The most distinctive residue of this site is a histidine near the target's C-terminal end, a polar ring that shares its neighborhood with greasy leucine and isoleucine side chains. Acidic residues supply the other main character of the surface, so a binder here has to satisfy both oil and charge. The target is a DUF1127 domain-containing protein from Pseudoruegeria, and the binder is a nanobody, a single antibody domain that makes contact through three loops (CDR1, CDR2 and CDR3) and part of its framework. All structures and outcomes below are computed, not measured at the bench.

Target sequence: MAYINTAAHNEFAPLRRAAELLEGFKAKRELRRKYLELYNELDALSDRDLNDIGISRYNIADIARKHVYGA

Starting binder sequence: EVQLVESGGGLVQPGGSLRLSCTTSTSLSSFNIVGWYRQAPGKQRELVASILNRGRTRYADSMKGRFTISRDNARNTVFLEMNNLTTEDTAVYYCNALLLDSWLILYEYWGQGTQVTVSS

Predicted starting complex, target first:
Amino acid sequence: MAYINTAAHNEFAPLRRAAELLEGFKAKRELRRKYLELYNELDALSDRDLNDIGISRYNIADIARKHVYGA
Amino acid sequence: EVQLVESGGGLVQPGGSLRLSCTTSTSLSSFNIVGWYRQAPGKQRELVASILNRGRTRYADSMKGRFTISRDNARNTVFLEMNNLTTEDTAVYYCNALLLDSWLILYEYWGQGTQVTVSS
Repeated sequence: MAYINTAAHNEFAPLRRAAELLEGFKAKRELRRKYLELYNELDALSDRDLNDIGISRYNIADIARKHVYGA
Repeated sequence: EVQLVESGGGLVQPGGSLRLSCTTSTSLSSFNIVGWYRQAPGKQRELVASILNRGRTRYADSMKGRFTISRDNARNTVFLEMNNLTTEDTAVYYCNALLLDSWLILYEYWGQGTQVTVSS
């Protein structure tokens, strides 16, 4: 029983798949955190401030999404 | 290539003050927003203060009244003056700059960070 706890053995394929899903979840969570950080920074600006940097409030979601997710 | 270099961090006693500097390798006036974030161990990075190209400033609520952001375009430097520091201000402080081009593509730059430690 000792080597069922951590090994990448065929017998333990479900544990390896669970670990891969967890890493995928962490990566998605990190991207969402970065997106929300940028979105909230821009959204906290007044409409005057947004106009001064050349955007409207309607642009913010697209700008933040393209920056964090790449498209 | 754009680089942001922070300086001015260090060890300070509670109630003390520090002035952080962020020097940009390109013209500071080309960035739309420049600001400071901080990250304490085990916590998410949070906005401290930012300043727009036209000079308007923004502060996180918990820093209002204690921290002052300012800029010197001639020296390509943004400053964060921090007063009345407490141990809760202990963090790595990062300079951040945002540039939006005419097609609304955002470029974001980060410094390497400067450690601020408030301890008696």

Numbering runs sequentially along each chain, so it won't match standard antibody schemes. The histidine is the target's His67. In the starting model, the binder's Leu106 (CDR3) reaches it along with the target's Leu38 and Ile63, while the binder's Leu100 (CDR3) covers the target's Ile55 and Ile63. On the charged side, the binder's Arg45, Arg54 and Arg56 form salt bridges with the target's Glu37, Asp49 and Asp52. This starting design is the first template; a variant replaces it only if it is predicted to be better.

The first variant is Leu106→Tyr, in CDR3. Leu106 sits against the target's Leu38, Ile63 and His67, and its backbone hydrogen-bonds to His67. The variant's affinity for the target is estimated to be far lower than the template's. The model finds no placement it trusts, so there are no new contacts to read. A likely reason is that the larger, more polar tyrosine suits this greasy spot poorly. The template stays.

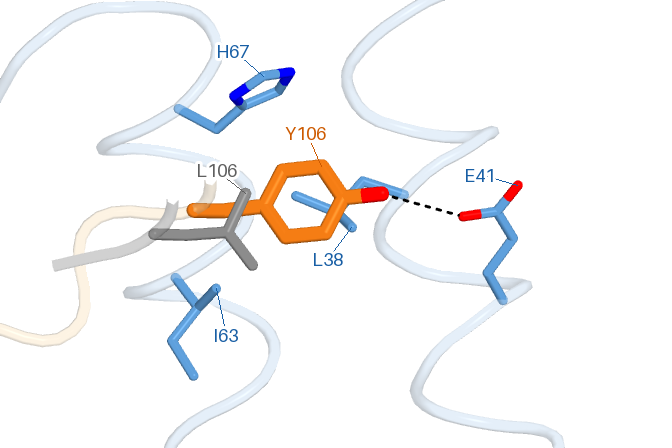
Leu106→Tyr in close-up, with the old binder side chain in gray, the new one in orange, and the target's Leu38, Glu41, Ile63 and His67 in blue. Each close-up shows one of several predicted models, with close polar atoms joined by dashes; only those that persist from model to model count as bonds in the text.

Next comes Arg58→Tyr, in CDR2. Arg58 only grazes the target's Ala44. The modeled complex suggests that the swap loosens binding badly compared with the template. Again the pose is unreliable, and so slight an original contact doesn't explain so large a loss. The template is unchanged.

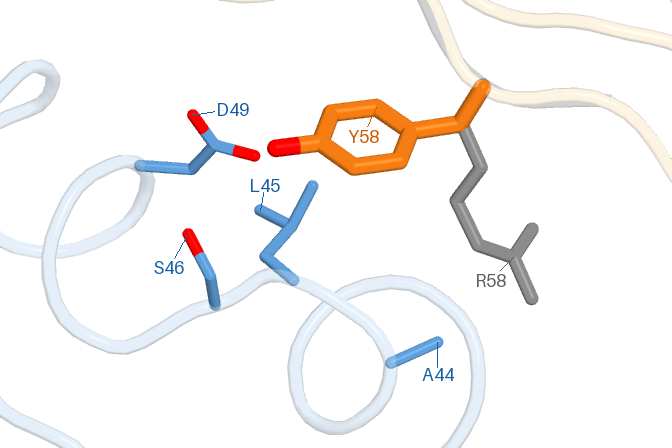
Arg58→Tyr on the binder, laid onto the earlier design's pose, with the target's Ala44, Leu45, Ser46 and Asp49.

Leu104→Val trims a CDR3 side chain that brushes the target's Gly54, Ile55, Asn59 and Ile63 without settling on any of them. The variant looks like a better binder than the template, by prediction. Val104 now rests on Ile63, and the binder's Leu100 picks up Ile53. The smaller side chain may simply fit this greasy surface more neatly. Val104 is carried forward into the new template.

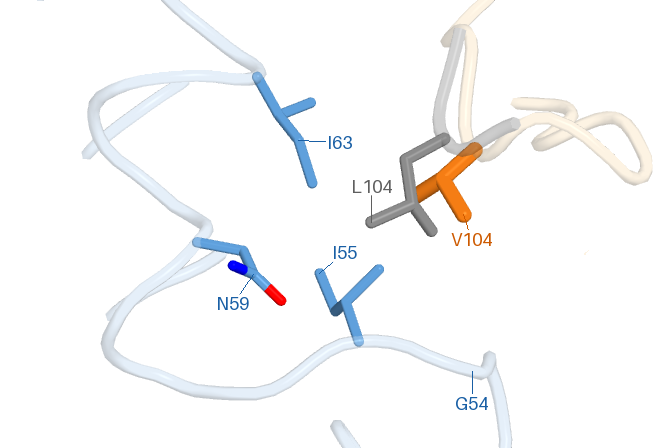
Leu104→Val on the binder, with the target's Gly54, Ile55, Asn59 and Ile63.

Arg58→Tyr returns, now on the Val104 template, where Arg58 lies against the target's Leu45. The variant's affinity is estimated to be much lower than the template's. Yet Tyr58 gains contacts: it touches Leu45 and Asp49, and its side chain hydrogen-bonds to Asp49 and to the backbone of Ser46. The whole pose shifts, however, and the binder's Leu100 loses Ile53. Perhaps the bulky ring gains its local contacts at the expense of the rest of the interface. The template keeps Arg58.

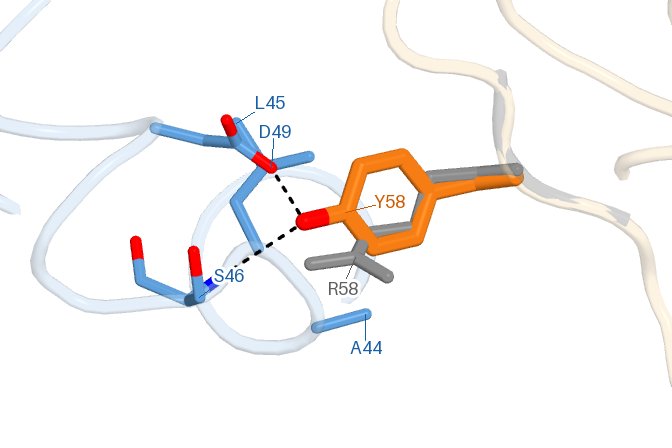
Arg58→Tyr on the binder in the Val104 background, with the target's Ala44, Leu45, Ser46 and Asp49.

Asn96→Pro changes a residue at the start of CDR3 that only skims the target's Glu41. The modeled complex suggests that the swap greatly loosens binding relative to the template. No dependable pose emerges. Since proline is rigid, it may disturb the shape of the loop, which would matter more than the faint contact with Glu41. Asn96 stays.

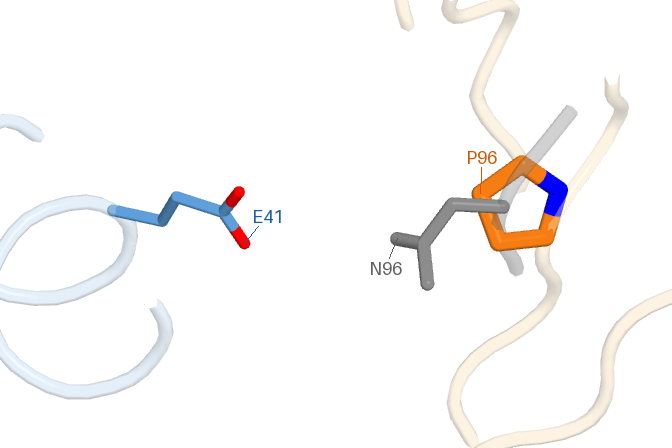
Asn96→Pro on the binder, with the target's Glu41.

Two CDR2 swaps come together in Leu52→Asp/Arg58→Ser. Leu52 sits on the target's Asp49, and Arg58 on Leu45. The double variant looks like a far worse binder than the template, again by prediction, and its pose can't be trusted. Placing a negative aspartate beside the target's own Asp49 invites repulsion, a plausible cause, though the pair can't tell us how much each swap contributes. Neither is kept.

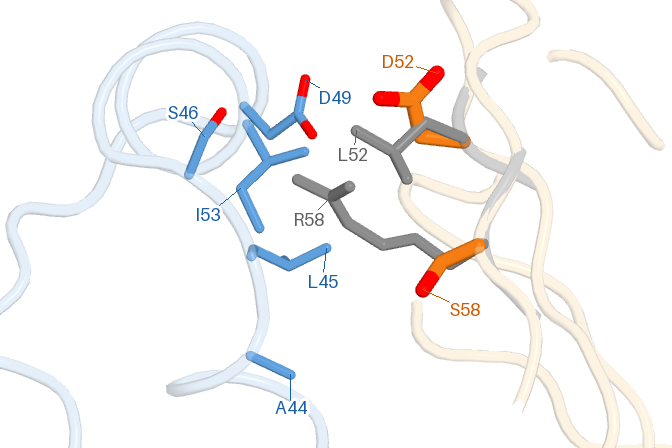
Leu52→Asp/Arg58→Ser on the binder, laid onto the earlier design's pose, with the target's Ala44, Leu45, Ser46, Asp49 and Ile53.

Leu106→Met goes back to the CDR3 leucine that covers the target's Leu38, Ile63 and His67. The variant's affinity is estimated to be far below the template's. The model can't place the complex with confidence. Methionine is also greasy, so hydrophobicity alone doesn't seem to be enough here; its longer, more flexible chain may fit less well. Leu106 remains.

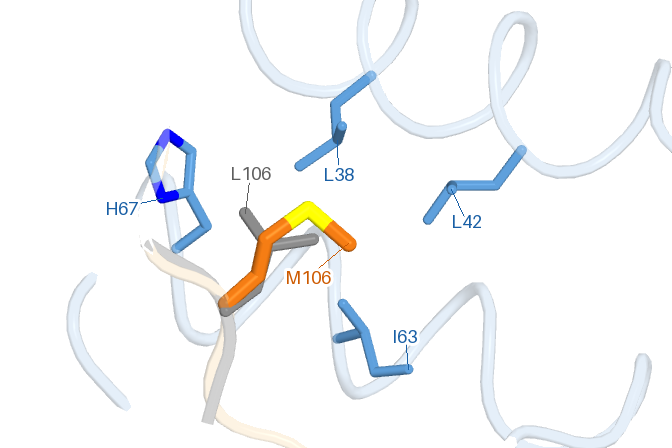
Leu106→Met on the binder, with the target's Leu38, Leu42, Ile63 and His67.

Arg56→Thr removes a CDR2 charge. Arg56 forms a salt bridge with the target's Asp49, but it also lies close to the positively charged Arg48. The modeled complex suggests that the swap leaves binding about the same as the template's. Thr56 still touches Asp49 and hydrogen-bonds to it, and the binder's Ile105 gains contact with Lys66. Keeping a polar link to Asp49 while leaving Arg48's like charge behind may balance out the lost salt bridge. The template keeps Arg56.

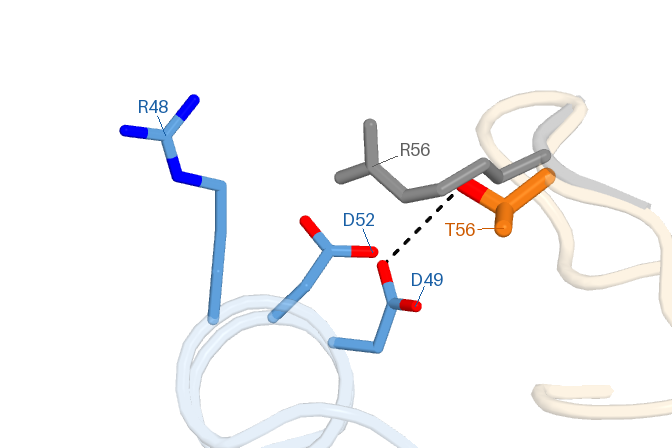
Arg56→Thr on the binder, with the target's Arg48, Asp49 and Asp52.

Leu106→Val shortens the same CDR3 side chain, which spans the target's Leu38, Ile63 and His67. The variant looks like a worse binder than the template, by a plain predicted margin. Val106 holds Ile63 and His67 but loses Leu38. Elsewhere the binder's Leu52 gains Ile53 and Val104 gains Lys66, apparently without making up the difference. The smaller valine probably leaves part of the greasy surface uncovered. Leu106 stays in the template.

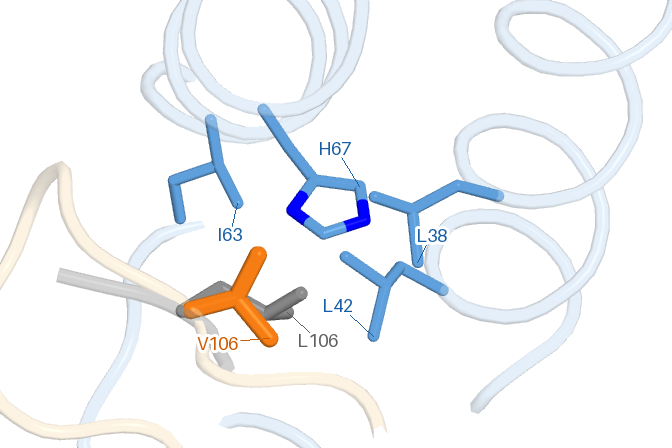
Leu106→Val on the binder, with the target's Leu38, Leu42, Ile63 and His67.

Leu106→Ile keeps the size of the side chain but changes its branching, at the same three target residues. The variant's affinity is estimated to be lower than the template's, again plainly. Ile106 touches Ile63 and His67, and its backbone hydrogen-bonds to His67, but Leu38 is lost once more. The binder's Ile33 gains Ile53. With size unchanged, the side chain's shape seems to matter. The template stands.

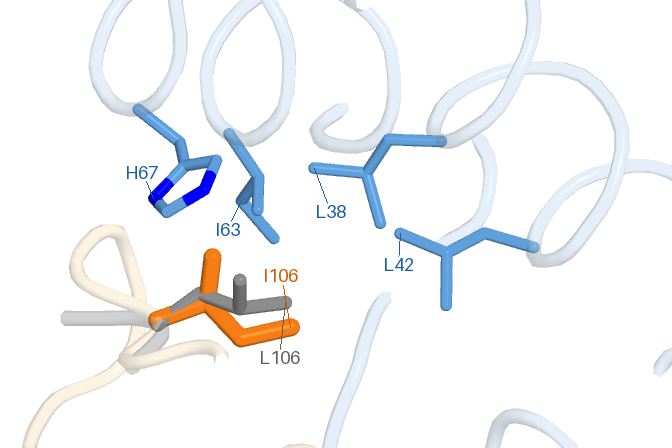
Leu106→Ile on the binder, with the target's Leu38, Leu42, Ile63 and His67.

Ile33→Met is in CDR1, where Ile33 lightly touches the target's Glu41, Leu42, Leu45 and Ile53. The modeled complex suggests that the swap loosens binding relative to the template. Met33 settles on Leu45, and the binder's Asn32, Leu52 and Leu100 also gain contacts. But Tyr37 loses Glu37, Gln44 loses Arg33, and Arg45 moves away from Arg33. The longer methionine may shift the framework side of the interface. Ile33 is retained.

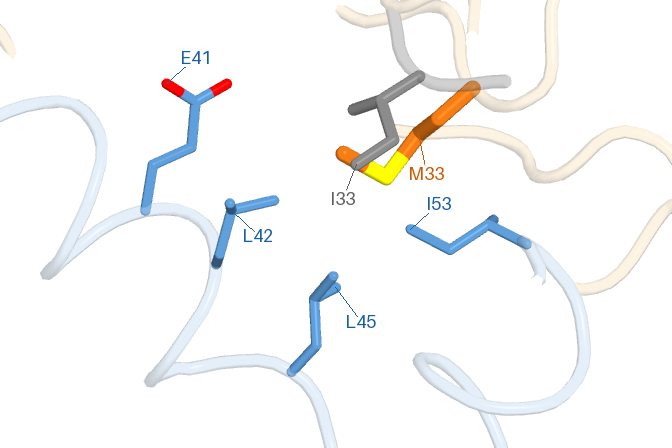
Ile33→Met on the binder, with the target's Glu41, Leu42, Leu45 and Ile53.

Leu98→Phe enlarges a CDR3 side chain that rests on the target's Leu38. The variant looks like a far worse binder than the template in the prediction. No reliable pose comes back, so the contacts can't say why; the bulk of the phenyl ring is one possibility. Leu98 stays.

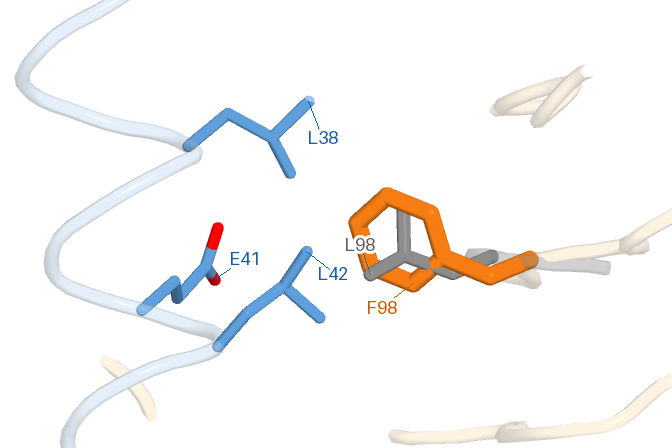
Leu98→Phe on the binder, with the target's Leu38, Glu41 and Leu42.

Arg56→Lys keeps the positive charge in CDR2, where Arg56 pairs with the target's Asp49 near Arg48. The variant's affinity is estimated to be close to the template's. Lys56 keeps both the contact and the salt bridge with Asp49, which fits one positive side chain standing in for another. With no predicted gain, Arg56 remains.

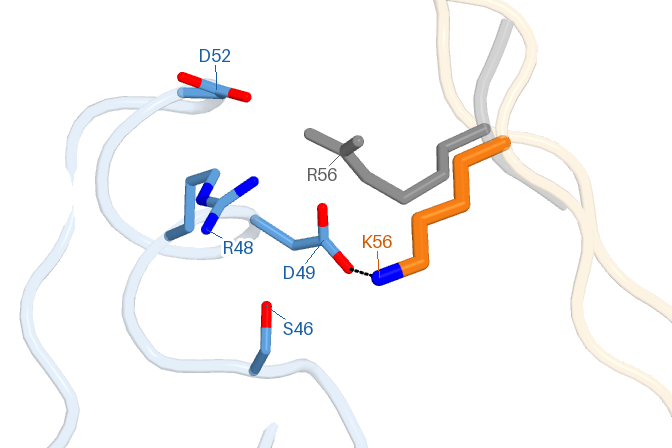
Arg56→Lys on the binder, with the target's Ser46, Arg48, Asp49 and Asp52.

Leu100→Ile rearranges a greasy CDR3 side chain that covers the target's Ile53 and Ile55. The modeled complex suggests that the swap tightens binding relative to the template. Ile100 touches the same two isoleucines, so the listed contacts don't explain the gain; a better fit of the branched side chain is only a guess. Ile100 joins Val104 in the new template.

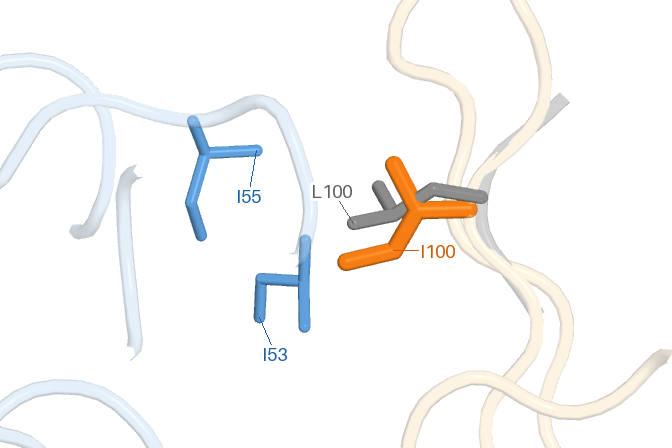
Leu100→Ile on the binder, with the target's Ile53 and Ile55.

Arg54→Thr/Arg58→Asn removes two positive charges from CDR2. Arg54 forms a salt bridge with the target's Asp52, and Arg58 lies on Ala44 and Leu45. The double variant looks like a better binder than the template, by prediction. Thr54 still touches Asp52 but gives up the salt bridge, and Asn58 merely grazes Ala44. Meanwhile the binder's Ile33 gains Ile53 and Leu47 gains Glu41. Shorter side chains may let neighboring residues sit closer, but the two effects can't be separated. Both swaps enter the template.

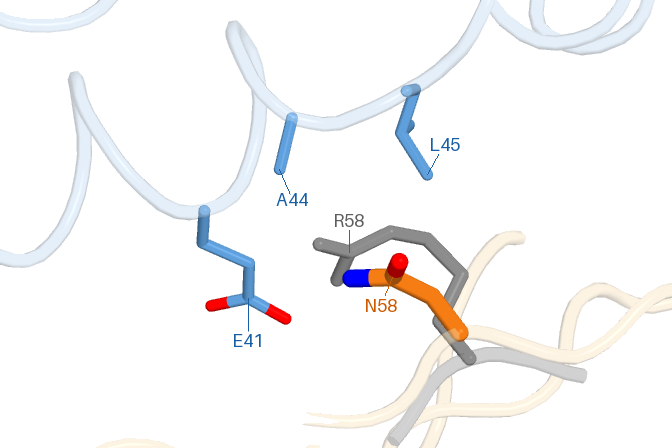
The Arg58→Asn part of the double variant on the binder, with the target's Glu41, Ala44 and Leu45.

Phe31→Leu is in CDR1, at a residue with no steady contact with the target. The variant's affinity is estimated to be close to the template's. Leu31 makes no steady contact either, which fits a position away from the working interface. Phe31 stays.

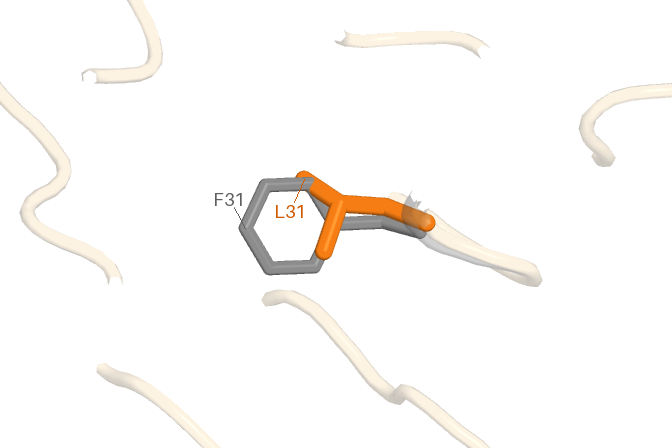
Phe31→Leu on the binder, with no target residue close enough to be drawn.

Leu98→Arg puts a charge where the CDR3 leucine rests on the target's Leu38. The modeled complex suggests that the swap loosens binding relative to the template. Arg98 forms a salt bridge with Glu41, and the binder's Val104 gains Ile55. In exchange, Leu98's contact with Leu38 disappears, as does Leu106's, and Tyr37 loses Glu37. The new charge pair probably doesn't repay the lost greasy contacts. Leu98 is kept.

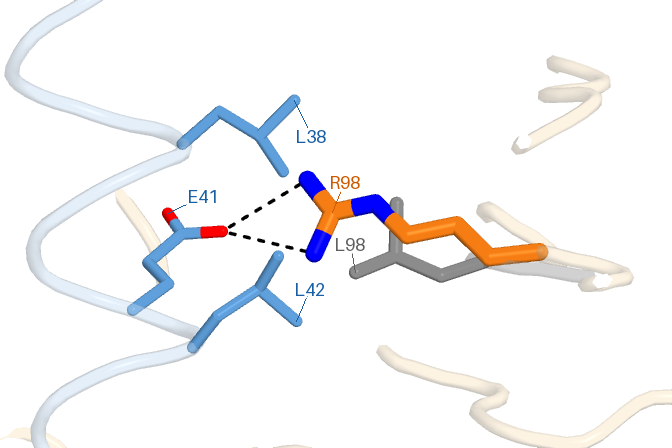
Leu98→Arg on the binder, with the target's Leu38, Glu41 and Leu42.

Leu52→His/Leu106→Val joins a CDR2 swap to a CDR3 one. Leu52 touches the target's Asp49 and Ile53; Leu106 covers Leu38, Ile63 and His67, with its backbone hydrogen bond to His67. The double variant looks like a far worse binder than the template, as predicted. His52 meets Leu45 and Asp49 but not Ile53, while Val106 keeps Leu38, His67 and the backbone bond but loses Ile63. The binder's Ile33 also leaves Ile53, and Thr54 leaves Asp52. Lost greasy contact is a likely factor, though the shares of the two swaps remain unknown. The template is unchanged.

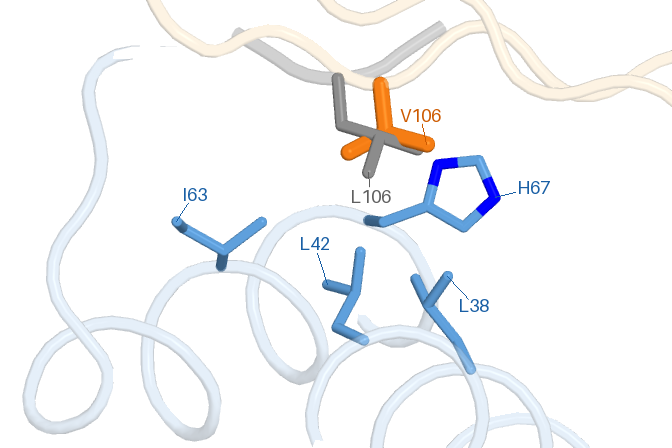
The Leu106→Val part of the double variant on the binder, with the target's Leu38, Leu42, Ile63 and His67.

The overall best is therefore the template that carries Arg54→Thr, Arg58→Asn, Leu100→Ile and Leu104→Val. It is predicted to bind far better than the starting design, with a confidently modeled interface.

Final binder sequence: EVQLVESGGGLVQPGGSLRLSCTTSTSLSSFNIVGWYRQAPGKQRELVASILNTGRTNYADSMKGRFTISRDNARNTVFLEMNNLTTEDTAVYYCNALLIDSWVILYEYWGQGTQVTVSS

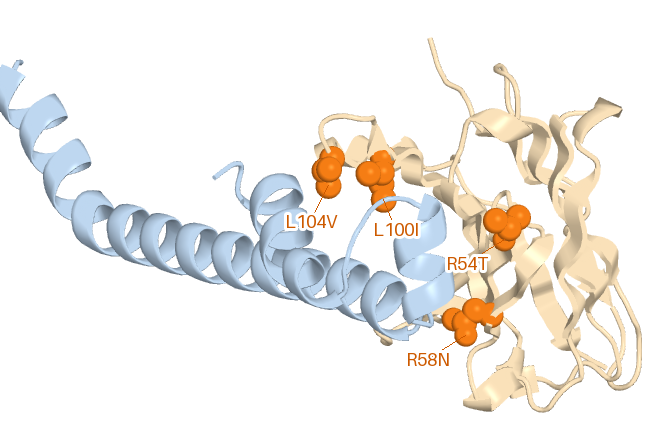
The whole final complex, with the target in pale blue, the binder in pale orange, and the side chains that differ from the start shown as orange spheres.

What the predictions favor, then, is a compact greasy core with polar and charged contacts around it. Position 106 is the most demanding: leucine covers the target's Leu38, Ile63 and His67, and tyrosine, methionine, valine and isoleucine are all predicted to do worse there. Position 98 also favors leucine, against Leu38, over a larger ring or a charge. At 100 and 104, isoleucine and valine suit the target's Ile53, Ile55 and Ile63, and at 33 isoleucine is favored over methionine.

In CDR2, position 52 appears to want a greasy side chain near Asp49 and Ile53, though both polar swaps there were tested alongside others. Position 56 needs only a side chain that can bond with Asp49: arginine, lysine and threonine are predicted to perform alike. Threonine at 54 and asparagine at 58 are favored as a pair, with their separate merits unknown. Tyrosine at 58 is best avoided, even though it can gain contacts of its own. So is proline at 96. In the framework, Tyr37 and Arg45 engage the target's Glu37 and Glu41; neither was varied, but both are worth preserving. The broader lesson is that a new hydrogen bond or salt bridge is not enough if the greasy contacts around it give way.